Designing a minibinder against futalosine hydrolase

The target is futalosine hydrolase from Chitinophagaceae, possibly a single domain of it: MHILLIAATAFEIQPVIDFLQAPEHPLSGHTVSIQVTGIGSMSTTYYLTKSIREKRPDYVLQAGIGGSFSTHFSPGRVVLVEKEMTGDLGVEENGIFKDLFEMGLQKEGAHATTSKWLVNPHTINWENQGLALVNGVTVNEITTRASRIEQLQQNYGVTVESMEGAAFHFVCLQEGIPFLQIRSISNYVGERDKKAWKMKEAIAALNDQLINIFKTL

The starting binder has 66 residues: MSEEEFKDIFEEFSDYRKEQVKKIGKDKEKLKAFIEDMSAFSFYLGMNKEQLRILREEIKDLFKGN

The predicted pose of the binder on its target:
Amino acid sequence: MHILLIAATAFEIQPVIDFLQAPEHPLSGHTVSIQVTGIGSMSTTYYLTKSIREKRPDYVLQAGIGGSFSTHFSPGRVVLVEKEMTGDLGVEENGIFKDLFEMGLQKEGAHATTSKWLVNPHTINWENQGLALVNGVTVNEITTRASRIEQLQQNYGVTVESMEGAAFHFVCLQEGIPFLQIRSISNYVGERDKKAWKMKEAIAALNDQLINIFKTL
Amino acid sequence: MSEEEFKDIFEEFSDYRKEQVKKIGKDKEKLKAFIEDMSAFSFYLGMNKEQLRILREEIKDLFKGN
């Protein structure tokens, strides 16, 4: 099986890159390609699509850190993202944000979607028994305003924020390729004091989970 | 980000930068890619222009020592 692993930065996945390159850790009957896509939806869409077109994988994994809207999913937790939406594609009028579907600008079936949600229709049948499935939101501007955090939580029920997840789901759905988004929580959304972030712990937890996935293929 | 936050994060990942630059050796294209990757992530963390400049110069200094 050819698996494509993507991340916004090599920094986030360097431990699993090192694991995959080590001669003592061969993958039985599988190949893993790595594409660093850059941060954000634009770079992710471009480089993921380019990689798929150059050499079509059987499966795509996206790995990275993310912010949590929920105290149930604290820094250091690893989650799987079931579905994604764009959180800032729309208009704000009178303090109320409306997305393209709420404004009626997105036609049913225009991109073979009938929902704002980019749902992963595939379940991984390997033993990831300890990982919760959550809903993600993708933003171009990291959310810091309390009113906006409340809107995202209450109106859409999202758990994790990233800058790439929806682009990843969109491309994989358009290409018809099985996929999985894996996120490790580095911080609570709205927390800007970097001393409260658990960056090193989140990266370690993410990479430990990725290595475990590759060992159990 | 604050100077205290920058100092802590800069030190926290110092070994990572040293290890990666050692692997890069004298390969200027790999150096460019590494600087771009570290810059992108550090900007995401909230480093300002001066903090990013300090980070980039440290990486270049490590490279010169190869």
């Amino acid at each position: 099986m050819h698996i494509l692993l993507i991340a916004a930065t090599a920094f986030e996945i360097q431990p699993v890159i090192d694991f995959l390159q080590a001669p003592e850790h061969p993958l039985s009957g599988h190949t893993v390609s790595i594409q660093v896509t850059g941060i954000g939806s634009m770079s992710t869409t471009y480089y993921l699509t380019k990689s798929i077109r150059e050499k079509r994988p059987d499966y795509v994994l996206q790995a990275g850190i993310g912010g949590s809207f929920s105290t149930h999913f604290s820094p250091g937790r690893v989650v799987l993202v079931e579905k994604e939406m764009t959180g800032d594609l729309g208009v704000e009028e009178n303090g109320i944000f409306k997305d393209l579907f709420e404004m009626g600008l997105q036609k049913e079936g225009a991109h073979a979607t009938t929902s704002k949600w980019l749902v992963n229709p595939h379940t991984i049948n390997w033993e990831n028994q300890g990982l919760a499935l959550v809903n993600g939101v993708t933003v171009n501007e990291i959310t810091t305003r309390a009113s906006r955090i409340e809107q995202l939580q209450q109106n859409y029920g999202v758990t994790v924020e990233s800058m790439e997840g929806a682009a990843f789901h969109f491309v994989c759905l358009q290409e018809g390729i099985p996929f999985l988004q894996i996120r490790s929580i580095s911080n609570y959304v709205g927390e800007r004091d970097k001393k409260a972030w658990k960056m090193k712990e989140a990266i370690a937890a993410l990479n430990d989970q990725l290595i475990n996935i590759f060992k159990t293929l | 980000m604050s100077e205290e936050e920058f100092k802590d994060i800069f030190e926290e990942f110092s070994d990572y930068r040293k290890e990666q630059v050692k692997k890069i050796g004298k390969d200027k294209e790999k150096l460019k890619a590494f600087i771009e990757d570290m810059s992108a992530f550090s900007f995401y963390l909230g480093m300002n222009k001066e903090q990013l400049r300090i980070l980039r110069e440290e990486i270049k200094d490590l490279f010169k020592g190869n």

The site includes the target's Thr9 to Asp18 stretch, with the aromatic Phe11, a nonpolar group formed by Ile39, Ile65, Ile142 and Met163, and a lysine-rich segment from Arg192 to Lys200, which also holds Trp197 and Met199. The binder meets it with its first two helices.

All structures and binding outcomes here are computed, and none comes from a measurement. Each variant makes one swap in the running best, initially the starting binder, and is compared with it.

Variant Tyr16Leu gives a large loss in predicted affinity. Tyr16, on the binder's first helix, lies against target Phe11 and Gln14. Leucine keeps the Phe11 contact but loses Gln14, which suggests that a shorter, purely nonpolar side chain cannot span both neighbours as the tyrosine ring does.

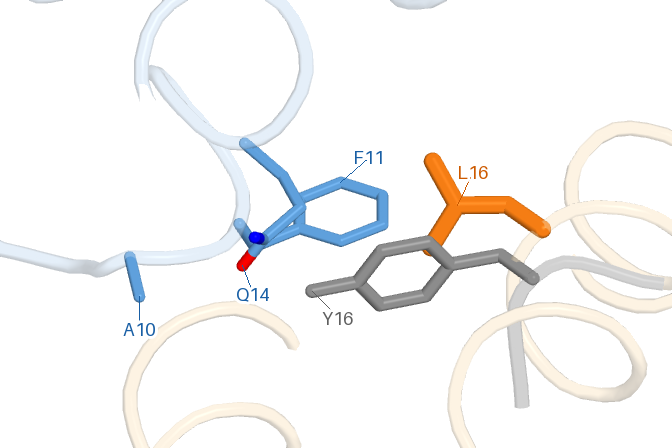
Tyr16Leu beside target Ala10, Phe11 and Gln14, with the old side chain gray, the new one orange and target residues blue. Throughout, dashed lines are the polar contacts of just the one model drawn; the text counts only contacts that most of the models share.

When Tyr16His is applied, binding is expected to weaken sharply. The binder can no longer be placed reliably on the target, so new contacts cannot be read. Histidine is aromatic but smaller and more polar than tyrosine, so a ring alone seems insufficient beside target Phe11 and Gln14.

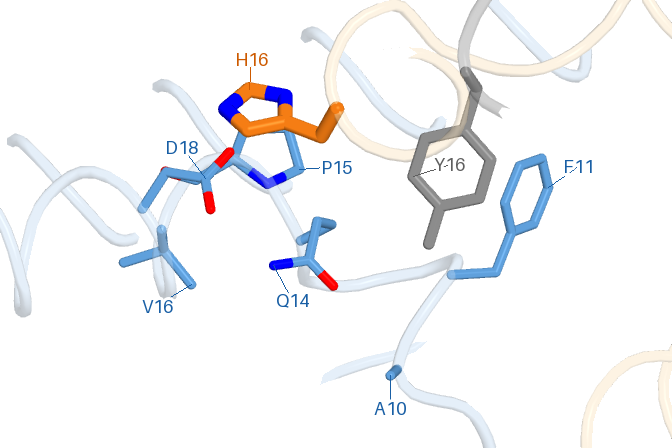
Tyr16His laid onto the earlier design's pose, near target Phe11, Gln14 and Asp18.

If Phe41Tyr is introduced, binding is predicted to become far weaker. Phe41, on the binder's second helix, nestles among target Thr9, Phe11, Glu12, Ile65 and Met199. Tyrosine adds only a hydroxyl, yet the binding arrangement becomes uncertain. This largely nonpolar pocket may lack either room or a hydrogen-bond partner for it.

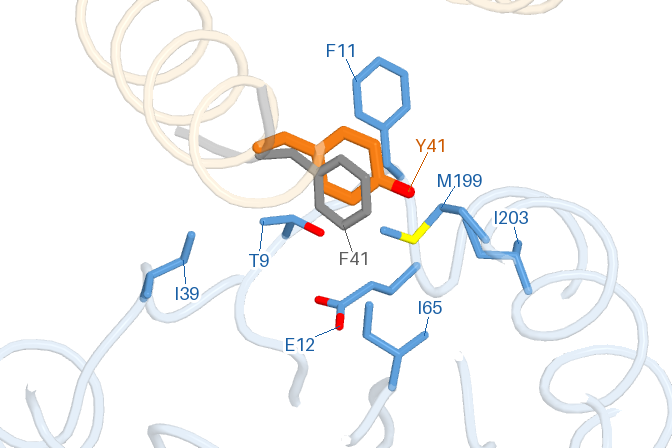
Phe41Tyr among target Thr9, Phe11, Glu12, Ile65 and Met199.

The Leu45Ser variant shows much poorer predicted binding. Binder Leu45, further along the second helix, rests against target Trp197 and makes a backbone hydrogen bond to target Lys194. With serine, no dependable complex emerges. Serine could make the same backbone bond, so the likelier cause is the loss of leucine's nonpolar bulk.

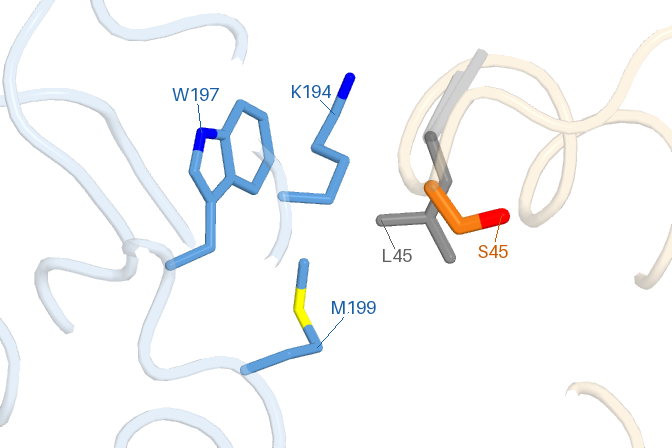
Leu45Ser laid onto the earlier design's pose, near target Lys194, Trp197 and Met199.

In this model, Glu5Lys appears to leave the binder far worse at binding. Glu5, early in its first helix, lies along target Lys194 and Lys195 and hydrogen-bonds to the Lys194 backbone, although it is close to the like-charged target Asp193. Lysine leaves the binder's position in doubt. It might suit Asp193, but it cannot accept a hydrogen bond and probably repels both target lysines.

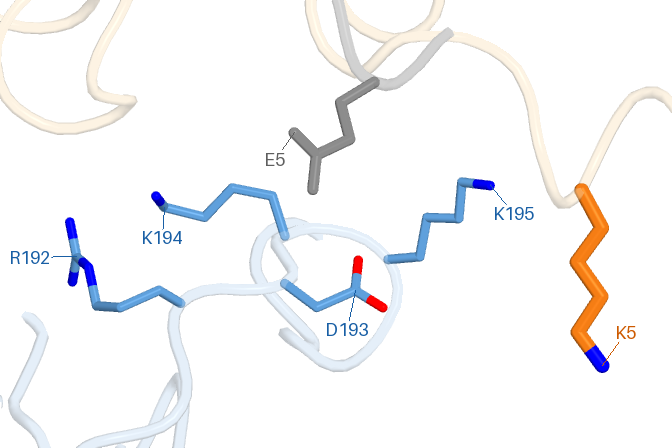
Glu5Lys laid onto the earlier design's pose, near target Asp193, Lys194 and Lys195.

For Glu5Tyr, the direction of predicted binding is steeply downward. Again there is no trustworthy arrangement to inspect. Since a neutral residue also fares badly, glutamate's charge and hydrogen bond at target Lys194 seem to outweigh any repulsion from Asp193.

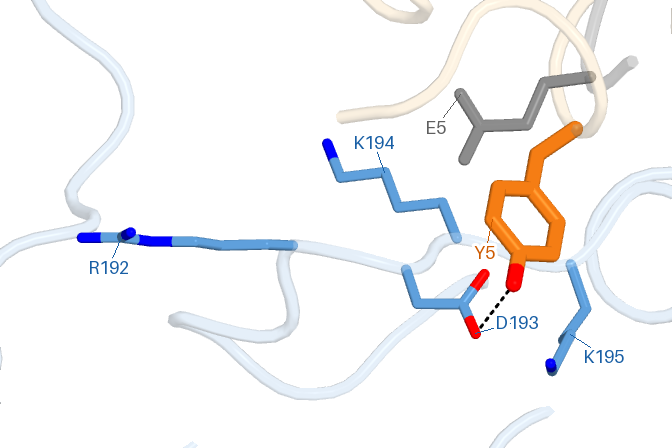
Glu5Tyr beside target Arg192, Asp193, Lys194 and Lys195.

Variant Leu45Asn brings a large loss in computed affinity, with no well-defined placement on the target. Asparagine is close to leucine in size but polar. Taken with serine, it suggests that target Trp197 needs a nonpolar partner.

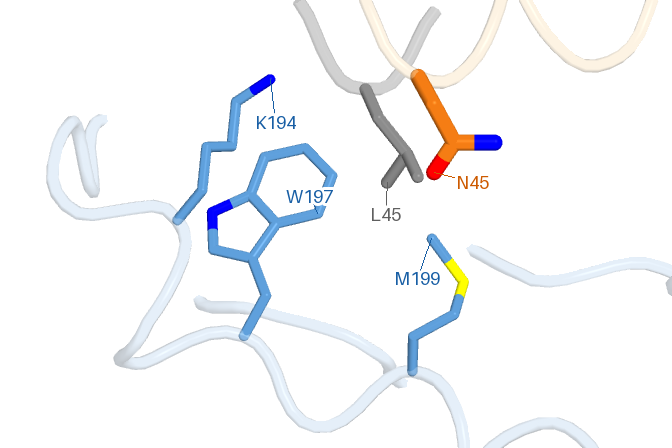
Leu45Asn beside target Lys194, Trp197 and Met199.

When Asp37Tyr is applied, modelled binding weakens greatly. Asp37, on the binder's second helix, touches target Thr9 and Ala10 and hydrogen-bonds to the backbone of Ala10 and Phe11. A short carboxylate is well suited to backbone NH groups. The bulky tyrosine probably cannot reproduce this grip, though its complex is too uncertain to show that.

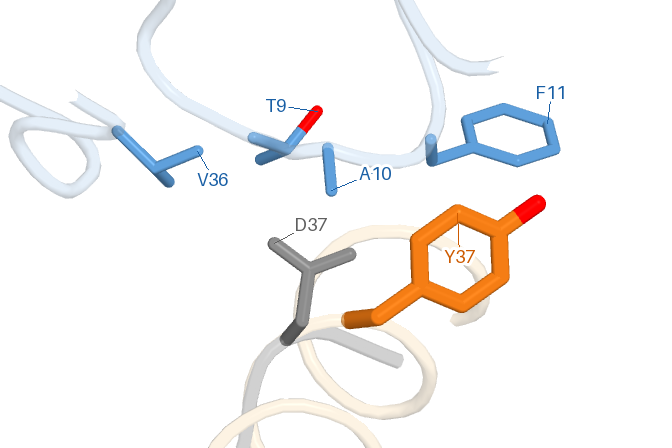
Asp37Tyr beside target Thr9, Ala10, Phe11 and Val36.

If Glu29Lys is introduced, binding is predicted to improve. Position 29 is on the binder's second helix, and neither glutamate nor lysine makes lasting contact with the target, so contacts do not explain the gain. The charge reversal may act within the binder itself. The swap is carried forward in the new running best.

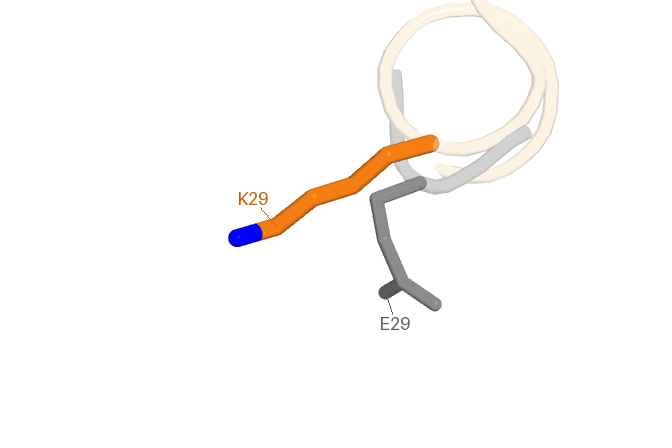
Glu29Lys, with no target residue close enough to be drawn.

The Gln20Thr variant shows poorer predicted binding. Gln20, on the binder's first helix, reaches target Gln14, whereas threonine has no consistent partner on the target. The shorter, branched side chain probably cannot cross the gap.

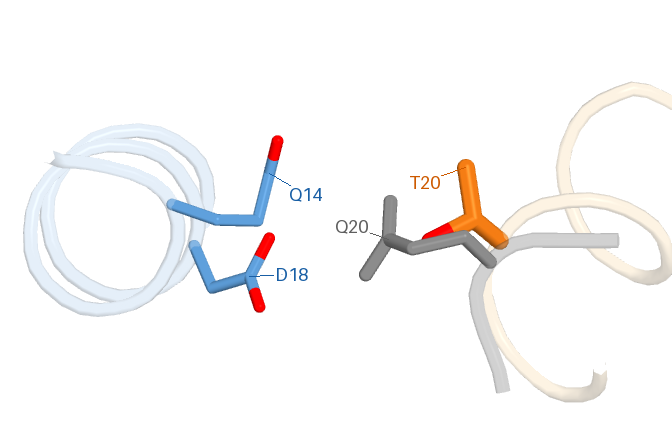
Gln20Thr beside target Gln14 and Asp18.

In this model, Tyr44Glu appears to leave the binder worse at binding. In the running best, Tyr44 on the second helix covers target Ile39, Ile65, Ile142 and Met163. Glutamate retains only Ile39 and Met163 and comes close to target Glu164. A negative charge on a nonpolar patch, next to another negative charge, is a plausible cause.

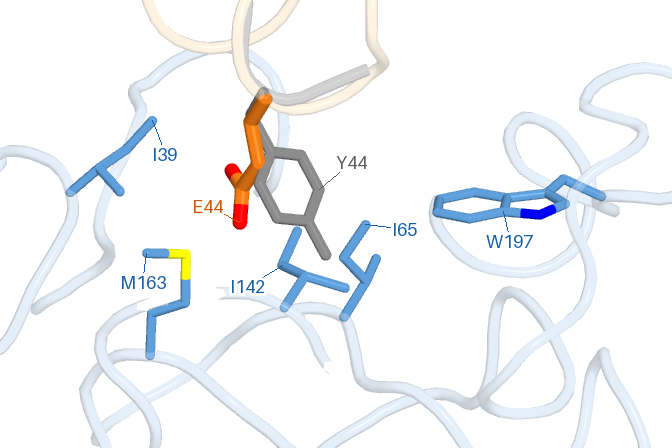
Tyr44Glu among target Ile39, Ile65, Ile142, Met163 and Trp197.

For Tyr16Ala, predicted binding moves sharply downward. The binder has no clear position on the target, presumably because a methyl group cannot fill the space that tyrosine occupies against target Phe11 and Gln14.

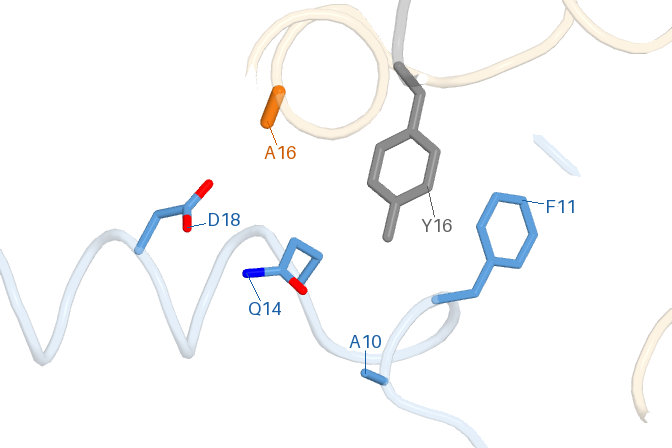
Tyr16Ala laid onto the earlier design's pose, near target Ala10, Phe11 and Gln14.

Variant Ala40Phe gives a large loss in predicted affinity. Ala40, on the binder's second helix, only grazes target Ile39. Phenylalanine makes fuller contact there, but the neighbouring binder Phe41 loses its contact with target Glu12. The added bulk may unsettle Phe41 in its pocket, so a new contact has to be weighed against what it disturbs.

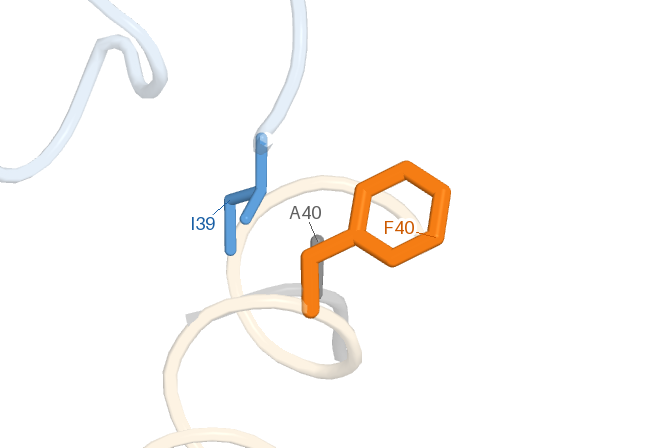
Ala40Phe beside target Ile39.

When Asp8Ala is applied, binding is expected to strengthen. Asp8, on the binder's first helix, scarcely reaches target Lys195, while alanine sits against it. Binder Met1 also gains contact with target Lys194, and binder Glu5 regains its contact with Lys195. Much of a lysine side chain is hydrocarbon, and a small, helix-favoring alanine may let this end of the binder settle against it. Asp8Ala joins Glu29Lys in the running best.

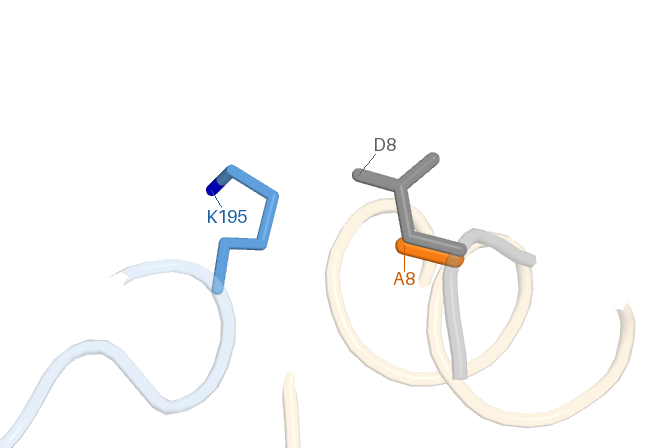
Asp8Ala beside target Lys195.

If Tyr16Thr is introduced, binding is predicted to weaken greatly, and the complex is again poorly defined. Threonine offers a hydroxyl without the ring or the reach. Like leucine, histidine and alanine, it seems unable to replace tyrosine's broad contact with target Phe11 and Gln14.

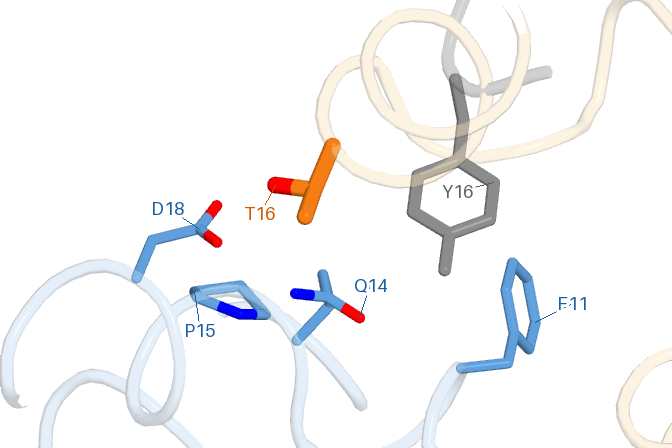
Tyr16Thr laid onto the earlier design's pose, near target Phe11, Gln14 and Asp18.

The Leu45Phe variant shows much poorer computed binding. In the running best, Leu45 touches target Trp197 and Met199 and keeps its backbone hydrogen bond to Lys194. Phenylalanine touches Lys194 and Met199 but loses Trp197 and that bond. Binder Tyr44 gains target Met199, while binder Glu5 loses target Lys195 and binder Phe41 loses target Thr9 and Glu12. The larger ring appears to shift the wider interface, so shape probably matters here as well as nonpolar character.

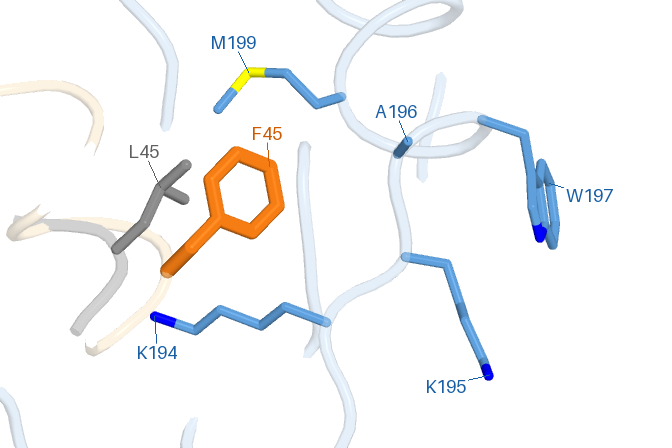
Leu45Phe beside target Lys194, Lys195, Trp197 and Met199.

In this model, Tyr44Ile appears to leave binding about the same, and the running best keeps tyrosine. Binder Tyr44 now contacts target Ile39, Ile142, Met163 and Trp197. Isoleucine retains only Ile39 and Met163, and binder Met1 loses target Lys194. Glutamate at position 44 keeps those same partners yet fares worse, which suggests that its charge costs more than the reduced coverage.

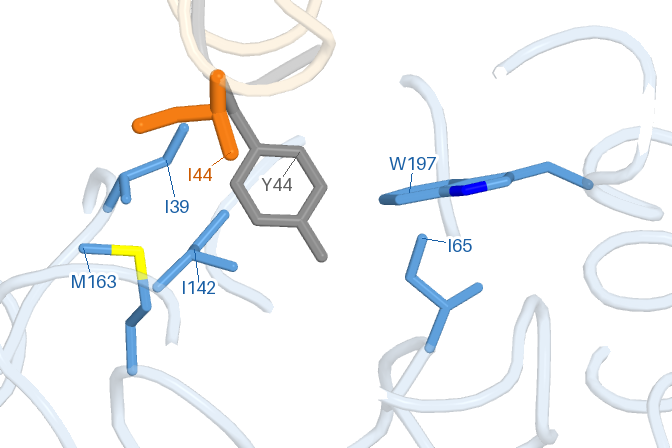
Tyr44Ile among target Ile39, Ile65, Ile142, Met163 and Trp197.

The best design overall carries Asp8Ala and Glu29Lys. Its interface is modelled with confidence, and it is predicted to bind far better than the starting binder.

Its sequence is: MSEEEFKAIFEEFSDYRKEQVKKIGKDKKKLKAFIEDMSAFSFYLGMNKEQLRILREEIKDLFKGN

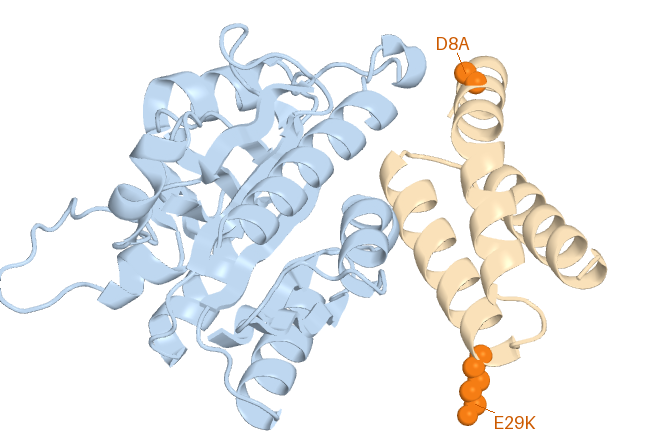
The final complex, with the target pale blue, the binder pale orange and the Asp8Ala and Glu29Lys side chains as orange spheres.

For this target, the predictions favor a closely fitted core. On the binder's second helix, that means Phe41 in the pocket beside target Phe11 and Met199, Leu45 against target Trp197, Asp37 bonded to the target backbone at Ala10 and Phe11, and a small residue at position 40. Position 44 accepts tyrosine or isoleucine. On the first helix, they favor Tyr16 across target Phe11 and Gln14, the reach of Gln20, and Glu5 and Ala8 along the target's lysine loop. Lysine is preferred at binder position 29, for reasons the contacts leave open. Binder Phe13 and Met38 also touch target Phe11, and binder Glu4 and Lys23 form salt bridges with target Lys195 and Asp18 respectively, but no variant tests them.

In the binder, the predictions argue against smaller side chains at 16 and 20, extra bulk at 37, 40 and 45, a hydroxyl at 41, polar residues at 45, a negative charge at 44, and giving up the carboxylate at 5.